Nanobody substitutions against a cupin type-2 domain-containing protein

Target sequence: MNIGEYKQLASLIRDTDVYKVYDLTQLNQLNVSLTELHIHKSTSGHAHDAADEVYFFIDGVGTIEIDGEKFKVKPGDMITVPGGKFHKVYNEGDKDLNFWTVFEKYEGRGK

Starting nanobody, numbered sequentially rather than by an antibody scheme: DVQLQASGGGSVQAGGSLRLSCVASQNINDFYILGWYRQVPGSQRERVALIFDTLTNYAGSVEGRFTISRDNAKNSIYLQMNNLKPEDSAVYYCRATRNGKYWGQGTQVTVSS

Backbone model:
């Protein structure tokens, strides 16, 4: 399944001046998300008590903040975020920062 | 209980190199952030270098001169310090993080003009 096919199958749960977010929720334990983070924008930042999350950066460059520490990210980077850790992604580049996430299902997603 | 043992400090002339080592009492794969901080008397500890998975973060004052690395088989993290300057003189502490932050004892680095 390519990105175009994914976007047709997934639900567009956010479409703002900050980003577009496409969720696929067919799995019992995991969510898949595609995020297109717009130029000079950042995610809102959050922590989850139990939701482990994996990021796969596709295109663009930026920074991920994990519990107050910042790390540069580039295409091809994969990172793991243990449940309960604050994390926030910043697009500091000159185009959309595109990344996949795979994370444990939790209540309140999409609200 | 997590114990971290830092070593490799010493005295060196400006422009020289040192390599710090930190050995953990537990498997370093159990920690998601590892790193080095430094402190001069009268100041707070400052971040020098961190490693998170394969990603690294350096303080601007040391970028290009210092390199953090890890050796999981030896349960160790390292700081290679090249082109040392007098302002790099400090006590260097290793750090490991999982449920909280754990600190090693310091190792003194002294850089002479």
């Amino acid at each position: 399944m390519n990105i175009g096919e994914y976007k047709q199958l997934a639900s567009l749960i956010r479409d703002t001046d900050v980003y577009k977010v496409y969720d696929l929720t067919q799995l019992n334990q995991l969510n898949v998300s595609l995020t297109e983070l717009h130029i000079h924008k950042s995610t809102s930042g959050h922590a989850h008590d139990a939701a482990d999350e994996v990021y796969f950066f596709i295109d663009g460059v930026g920074t991920i903040e994990i519990d107050g520490e910042k790390f540069k990210v580039k295409p091809g980077d994969m990172i793991t975020v243990p449940g309960g850790k604050f994390h926030k992604v910043y697009n500091e580049g000159d185009k959309d920062l595109n990344f996949w996430t795979v994370f444990e299902k939790y209540e309140g997603r999409g609200k | 209980d997590v114990q971290l043992q830092a070593s490799g400090g010493g005295s060196v002339q400006a422009g020289g190199s040192l390599r710090l080592s930190c050995v953990a009492s537990q498997n370093i794969n159990d920690f998601y952030i590892l790193g080095w901080y430094r402190q001069v008397p009268g100041s707070q500890r400052e971040r020098v270098a961190l490693i998170f998975d394969t990603l690294t973060n350096y303080a601007g004052s040391v970028e290009g001169r210092f390199t953090i690395s890890r050796d999981n088989a030896k349960n160790s993290i390292y700081l290679q310090m090249n082109n040392l300057k007098p302002e790099d003189s400090a006590v260097y502490y290793c750090r490991a993080t999982r449920n909280g932050k754990y600190w090693g004892q310091g190792t003194q680095v002294t850089v002479s003009s």

All structures and binding effects described here come from computation, not from measurement.

1. The first mutant changes Leu55 to Ile in the nanobody's CDR2, where the leucine rests against the target's Phe71 and Ile79. Per the model, this probably lowers affinity. No reliable pose emerges, so there are no new contacts to inspect. Isoleucine is just as hydrophobic but branches closer to the backbone, which suggests that shape matters here. The starting design remains the baseline.

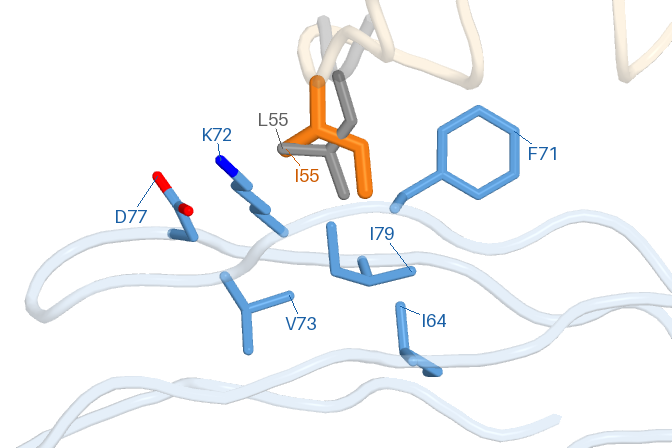
Leu55 to Ile near the target's Phe71 and Ile79, with the old side chain gray, the new one orange and target residues blue. These views use one predicted model apiece and draw its polar contacts as dashes; the text counts only contacts that most of the models share.

2. Asn57 to Gln lengthens a CDR2 side chain that hydrogen-bonds to the backbone of the target's Lys70 and lies against Phe71. With this substitution the nanobody will likely bind no differently. Glutamine makes both contacts, so the site seems to accommodate an amide on a slightly longer tether. The baseline keeps Asn57.

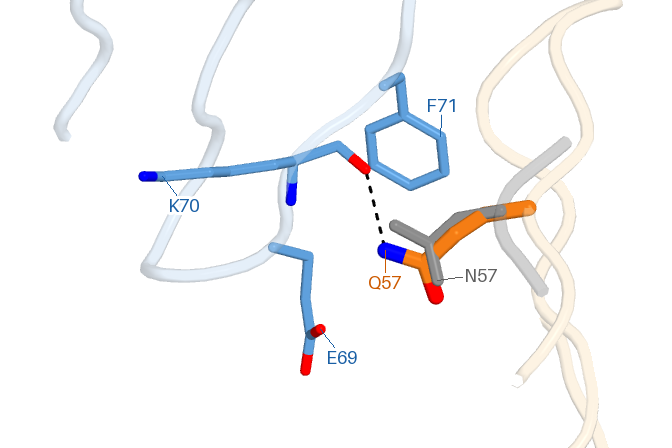
Asn57 to Gln, with the target's Glu69, Lys70 and Phe71.

3. Phe52 to Leu replaces a CDR2 ring that contacts three hydrophobic target residues, Ile66, Phe71 and Ile79. Predicted affinity roughly matches the baseline. Leucine still reaches Ile66 and Phe71 but loses Ile79, apparently covering enough of the patch in this background. The substitution is not carried forward.

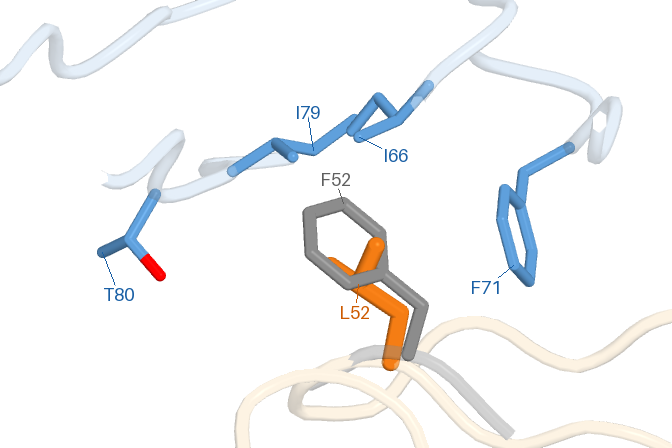
Phe52 to Leu, with the target's Ile66, Phe71 and Ile79.

4. Ile33 to Met alters a CDR1 residue whose only partner is the target's Glu69. The computed outcome, relative to the baseline, is a gain. Methionine touches Glu69 and also reaches Ile66 and Phe71, so its longer, flexible chain plausibly helps by covering more hydrophobic surface. The polar contacts rearrange too: Glu69 loses its hydrogen bond with the nanobody's Tyr37 and its salt bridge with Arg95, and pairs with framework Arg47 instead. This mutant becomes the baseline.

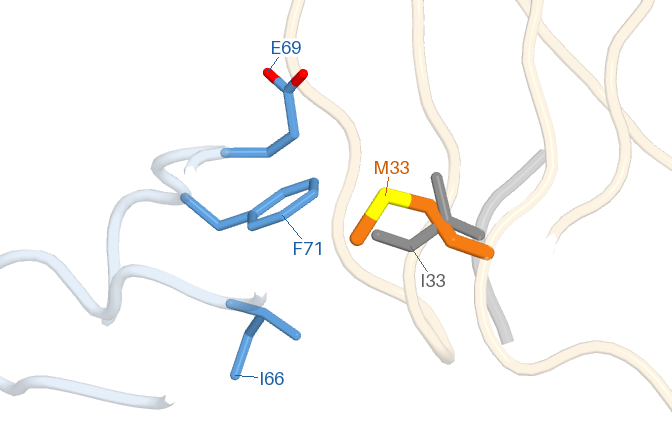
Ile33 to Met, with the target's Ile66, Glu69 and Phe71.

5. Asn57 to Met removes the nanobody amide that bonds to the target's Lys70 backbone beside Phe71. The modelled hold on the target is much looser, and the complex has no dependable pose. Methionine is close to glutamine in size but cannot donate a side-chain hydrogen bond, so the missing polar group is a likely cause. Asn57 stays.

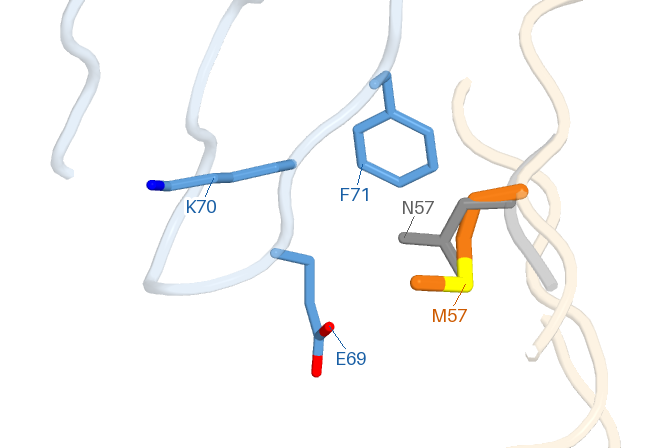
Asn57 to Met, with the target's Glu69, Lys70 and Phe71.

6. Phe52 to Leu is now made alongside Met33, replacing the ring that sits on the target's Ile66, Phe71 and Ile79. According to the model, affinity probably does not change. Leucine reaches all three residues this time, although the nanobody's Met33 loses touch with Ile66. The smaller side chain again seems adequate without offering an advantage, and the baseline retains Phe52.

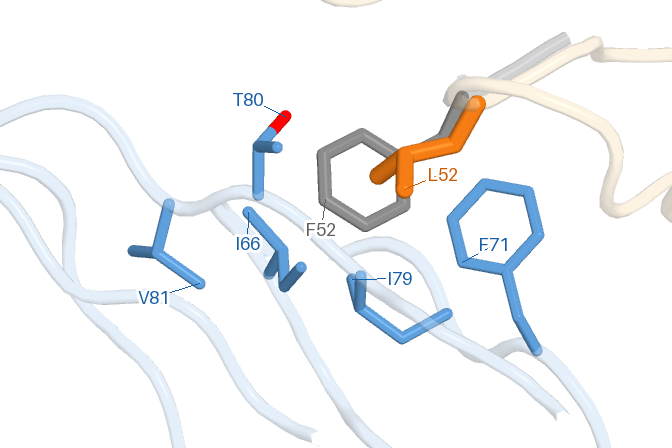
Phe52 to Leu in the Met33 background, with the target's Ile66, Phe71 and Ile79.

7. Arg98 to Lys changes a CDR3 residue that uses its backbone to hydrogen-bond with the target's Lys85. Given lysine, the nanobody is expected to bind about as well as before. The bond persists, as makes sense for a main-chain contact, and the positive charge is conserved as well. The baseline is unchanged.

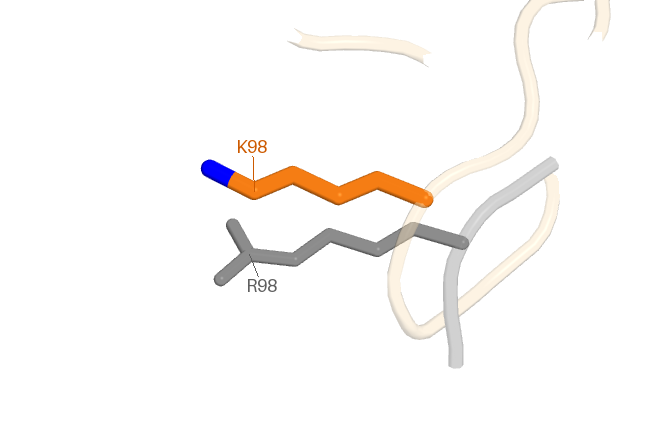
Arg98 to Lys, with no target residue close enough to be drawn.

8. Asp53 to Asn neutralizes a CDR2 residue that hydrogen-bonds to both the backbone and the side chain of the target's Thr80. Predicted affinity rises over the baseline. Asparagine preserves both bonds and adds contact with the target's Ile79. A neutral amide is probably easier than a carboxylate to strip of water and settle beside a hydrophobic residue. Asn53 joins Met33 in the new baseline.

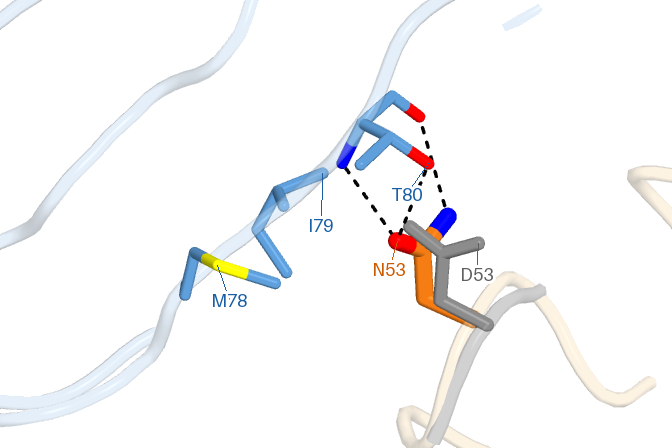
Asp53 to Asn, with the target's Met78, Ile79 and Thr80.

9. Ile51 to Phe enlarges a CDR2 residue that has no persistent contact with the target. Against the baseline, the predicted result is a loss. The new ring only grazes the target's Phe71, while the nanobody's Phe52 picks up Ile64. These added contacts do not explain the decline, though the bulkier residue may disturb the nanobody's own packing. Ile51 is retained.

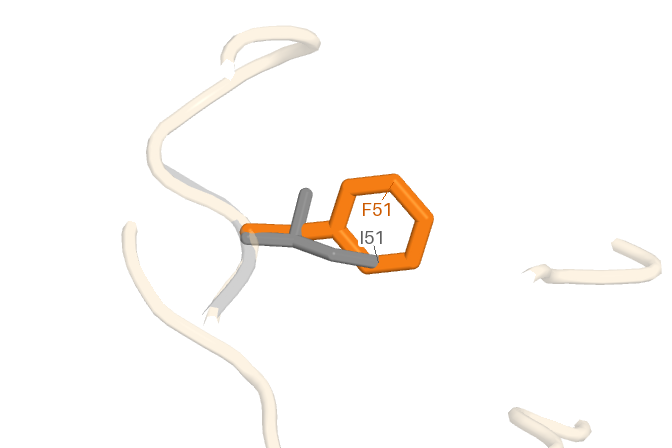
Ile51 to Phe, with no target residue close enough to be drawn.

10. Leu55 to Phe puts an aromatic ring where the nanobody's leucine meets the target's Phe71 and Ile79. The computed grip on the target is far looser, and the model cannot place the nanobody with confidence. The ring may be too large for the space, consistent with a site that selects for shape as well as hydrophobicity. The baseline keeps Leu55.

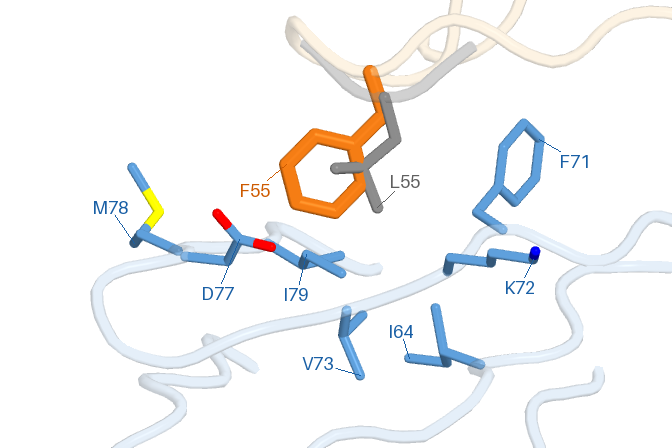
Leu55 to Phe, with the target's Phe71, Val73, Asp77 and Ile79.

11. Leu55 to Pro exchanges the same leucine, lying on the target's Phe71 and Ile79, for a cyclic residue. The model indicates that this probably lowers affinity sharply. Again there is no trustworthy pose. Proline has less reach and constrains the backbone, so it could both vacate the contact and distort CDR2. Leucine stays, apparently fitting in a way that isoleucine, phenylalanine and proline do not.

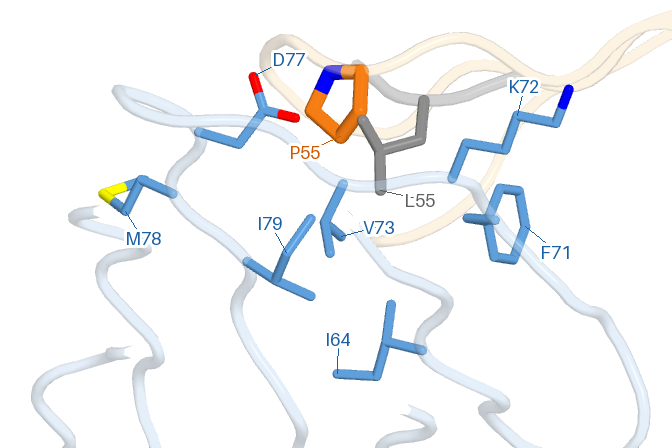
Leu55 to Pro, with the target's Phe71, Val73, Asp77 and Ile79.

12. Thr54 to His changes a CDR2 residue that makes no lasting contact with the target. With histidine there, the nanobody is predicted to bind much better. The new side chain lies against the target's Asp77 and hydrogen-bonds to it. Imidazole reaches farther than threonine and is a good donor to a carboxylate, which probably lets an idle position extend the interface. The baseline now carries Met33, Asn53 and His54.

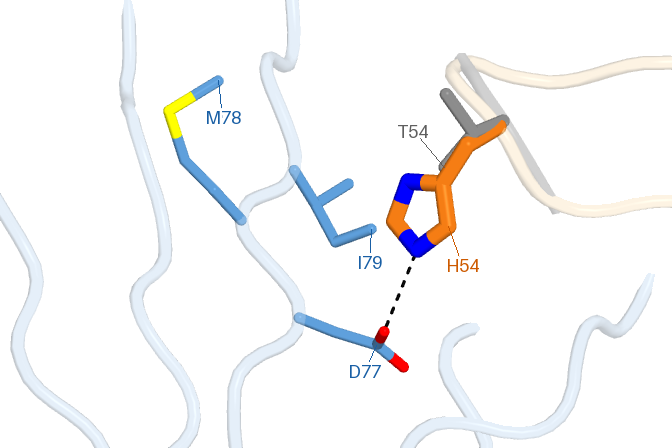
Thr54 to His, with the target's Asp77, Met78 and Ile79.

13. Phe52 to Leu is made on this baseline, where the ring still contacts the target's Ile66, Phe71 and Ile79. Predicted affinity falls steeply. Leucine keeps all three partners, but the nanobody's Tyr32 loses Ile66 and its Asn53 loses Ile79. The ring may support neighboring contacts that matter more now that Asn53 and His54 are present. A substitution that is neutral in one background need not be neutral in another, and Phe52 stays.

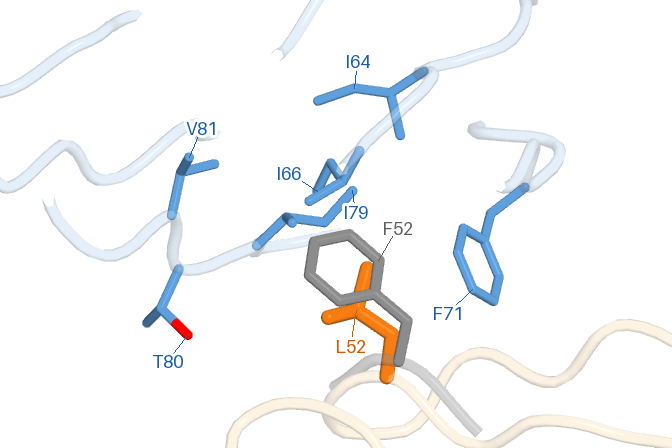
Phe52 to Leu in the Met33, Asn53 and His54 background, with the target's Ile66, Phe71 and Ile79.

14. Leu50 to Phe adds bulk to a CDR2 residue that leans on the target's Glu69 and Phe71. Compared with the baseline, the computed outcome is a large loss. Phenylalanine keeps both partners, and Glu69 even gains contacts with the nanobody's Met33 (absent in the current baseline) and Arg47, plus a hydrogen bond from Asn57. The contacts do not account for the loss, though a poorer steric fit is possible. The substitution is dropped.

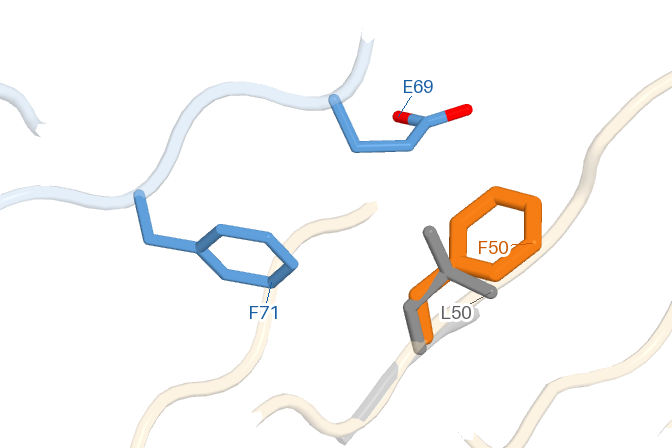
Leu50 to Phe, with the target's Glu69 and Phe71.

15. Phe52 to Val shortens the nanobody side chain that spans the target's Ile66, Phe71 and Ile79. The predicted hold is much weaker. Valine reaches only Phe71, and the nanobody's Asn53 loses Ile79, while its Leu55 gains a contact with Asp77. Valine is probably too small to cover the patch or, like leucine in this background, to support its neighbors. The baseline keeps the ring.

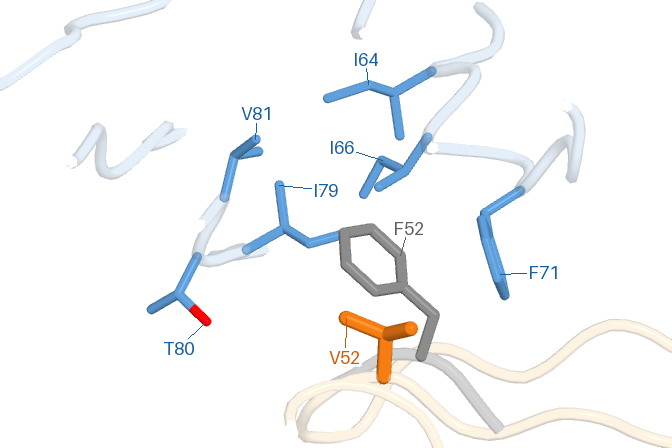
Phe52 to Val, with the target's Ile66, Phe71 and Ile79.

16. Asn57 to Ser puts a hydroxyl in place of the nanobody amide that engages the target's Lys70 backbone and Phe71. By the model's account, affinity probably drops. Serine makes both contacts, so their presence alone does not explain the difference. Taken with glutamine and methionine, it suggests that this position needs both a hydrogen-bonding group and enough size or reach. Asn57 is kept.

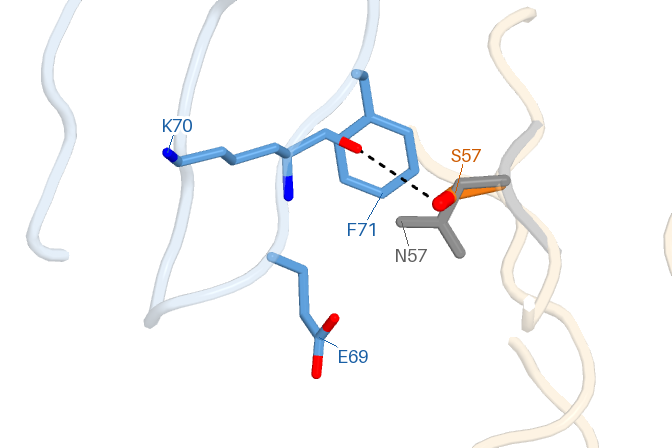
Asn57 to Ser, with the target's Glu69, Lys70 and Phe71.

17. Leu50 to Ile moves the branch point of the nanobody side chain lying against the target's Glu69 and Phe71. This mutant is expected to bind much worse than the baseline. Isoleucine retains both partners and the nanobody's Met33 regains Glu69, so the contacts again offer no explanation. Since both an isomer and a larger ring fare badly, leucine's particular shape may be what counts. Leu50 stays.

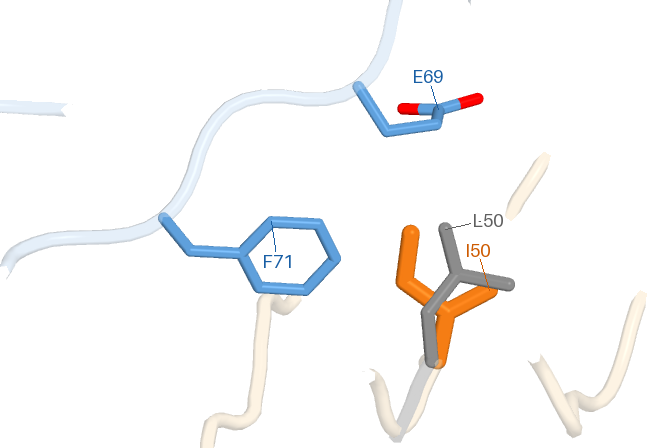
Leu50 to Ile, with the target's Glu69 and Phe71.

18. His54 to Val replaces the nanobody imidazole that touches and hydrogen-bonds to the target's Asp77. Computed affinity decreases greatly relative to the baseline. Valine, like the original threonine, forms no stable contact with the target. Both are short and beta-branched, which supports the idea that histidine's advantage comes from reaching Asp77. The baseline keeps His54.

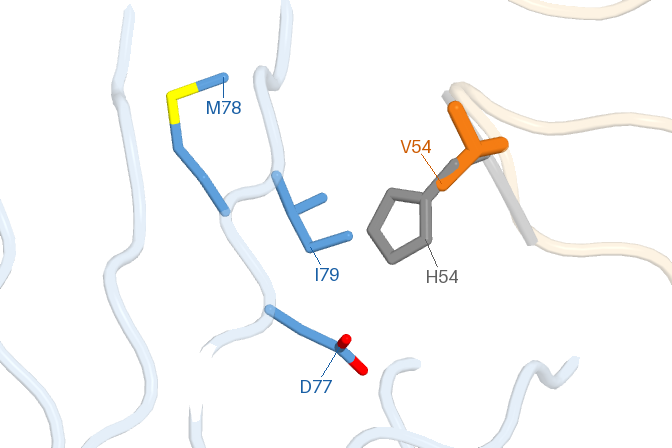
His54 to Val, with the target's Asp77, Met78 and Ile79.

The best design overall carries Ile33 to Met, Asp53 to Asn and Thr54 to His. It is predicted to bind far better than the starting nanobody, although its modelled interface is only moderately certain.

Final sequence: DVQLQASGGGSVQAGGSLRLSCVASQNINDFYMLGWYRQVPGSQRERVALIFNHLTNYAGSVEGRFTISRDNAKNSIYLQMNNLKPEDSAVYYCRATRNGKYWGQGTQVTVSS

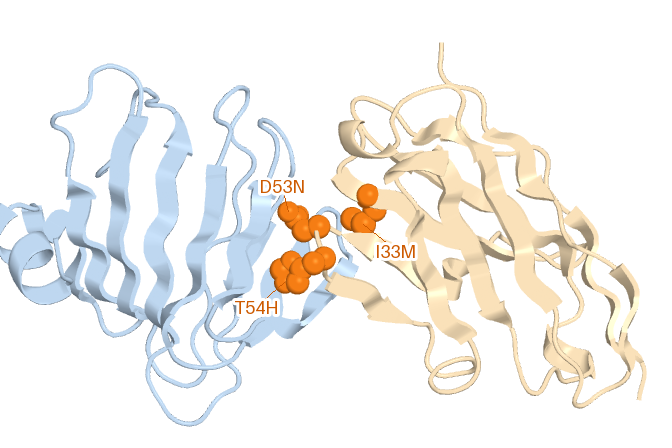
The whole final complex, with the target pale blue, the nanobody pale orange and the side chains that differ from the start as orange spheres.

The predictions favor a binder that covers the target's hydrophobic strand residues Ile66, Phe71 and Ile79 with well-fitted side chains, mostly from CDR2. That means phenylalanine at nanobody position 52, leucine at 50 and 55, and methionine at 33, which ends up contacting only Phe71.

Around this patch they favor polar groups that reach specific target partners: neutral asparagine at nanobody position 53 for Thr80, histidine at 54 for Asp77, and an amide at 57 for the Lys70 backbone. The nanobody's Arg47 pairs with Glu69, and its Tyr32 contacts Ile66, Pro82 and Lys85 while hydrogen-bonding to Asp67, though neither residue is varied here. Position 98 binds through its backbone and accepts lysine as well as arginine.

The substitutions to avoid, on these predictions, are those that reshape the nanobody's Leu50 or Leu55, put a ring at 51, shrink Phe52 once Asn53 and His54 are present, place a short side chain at 54, or trade the amide at 57 for serine or methionine.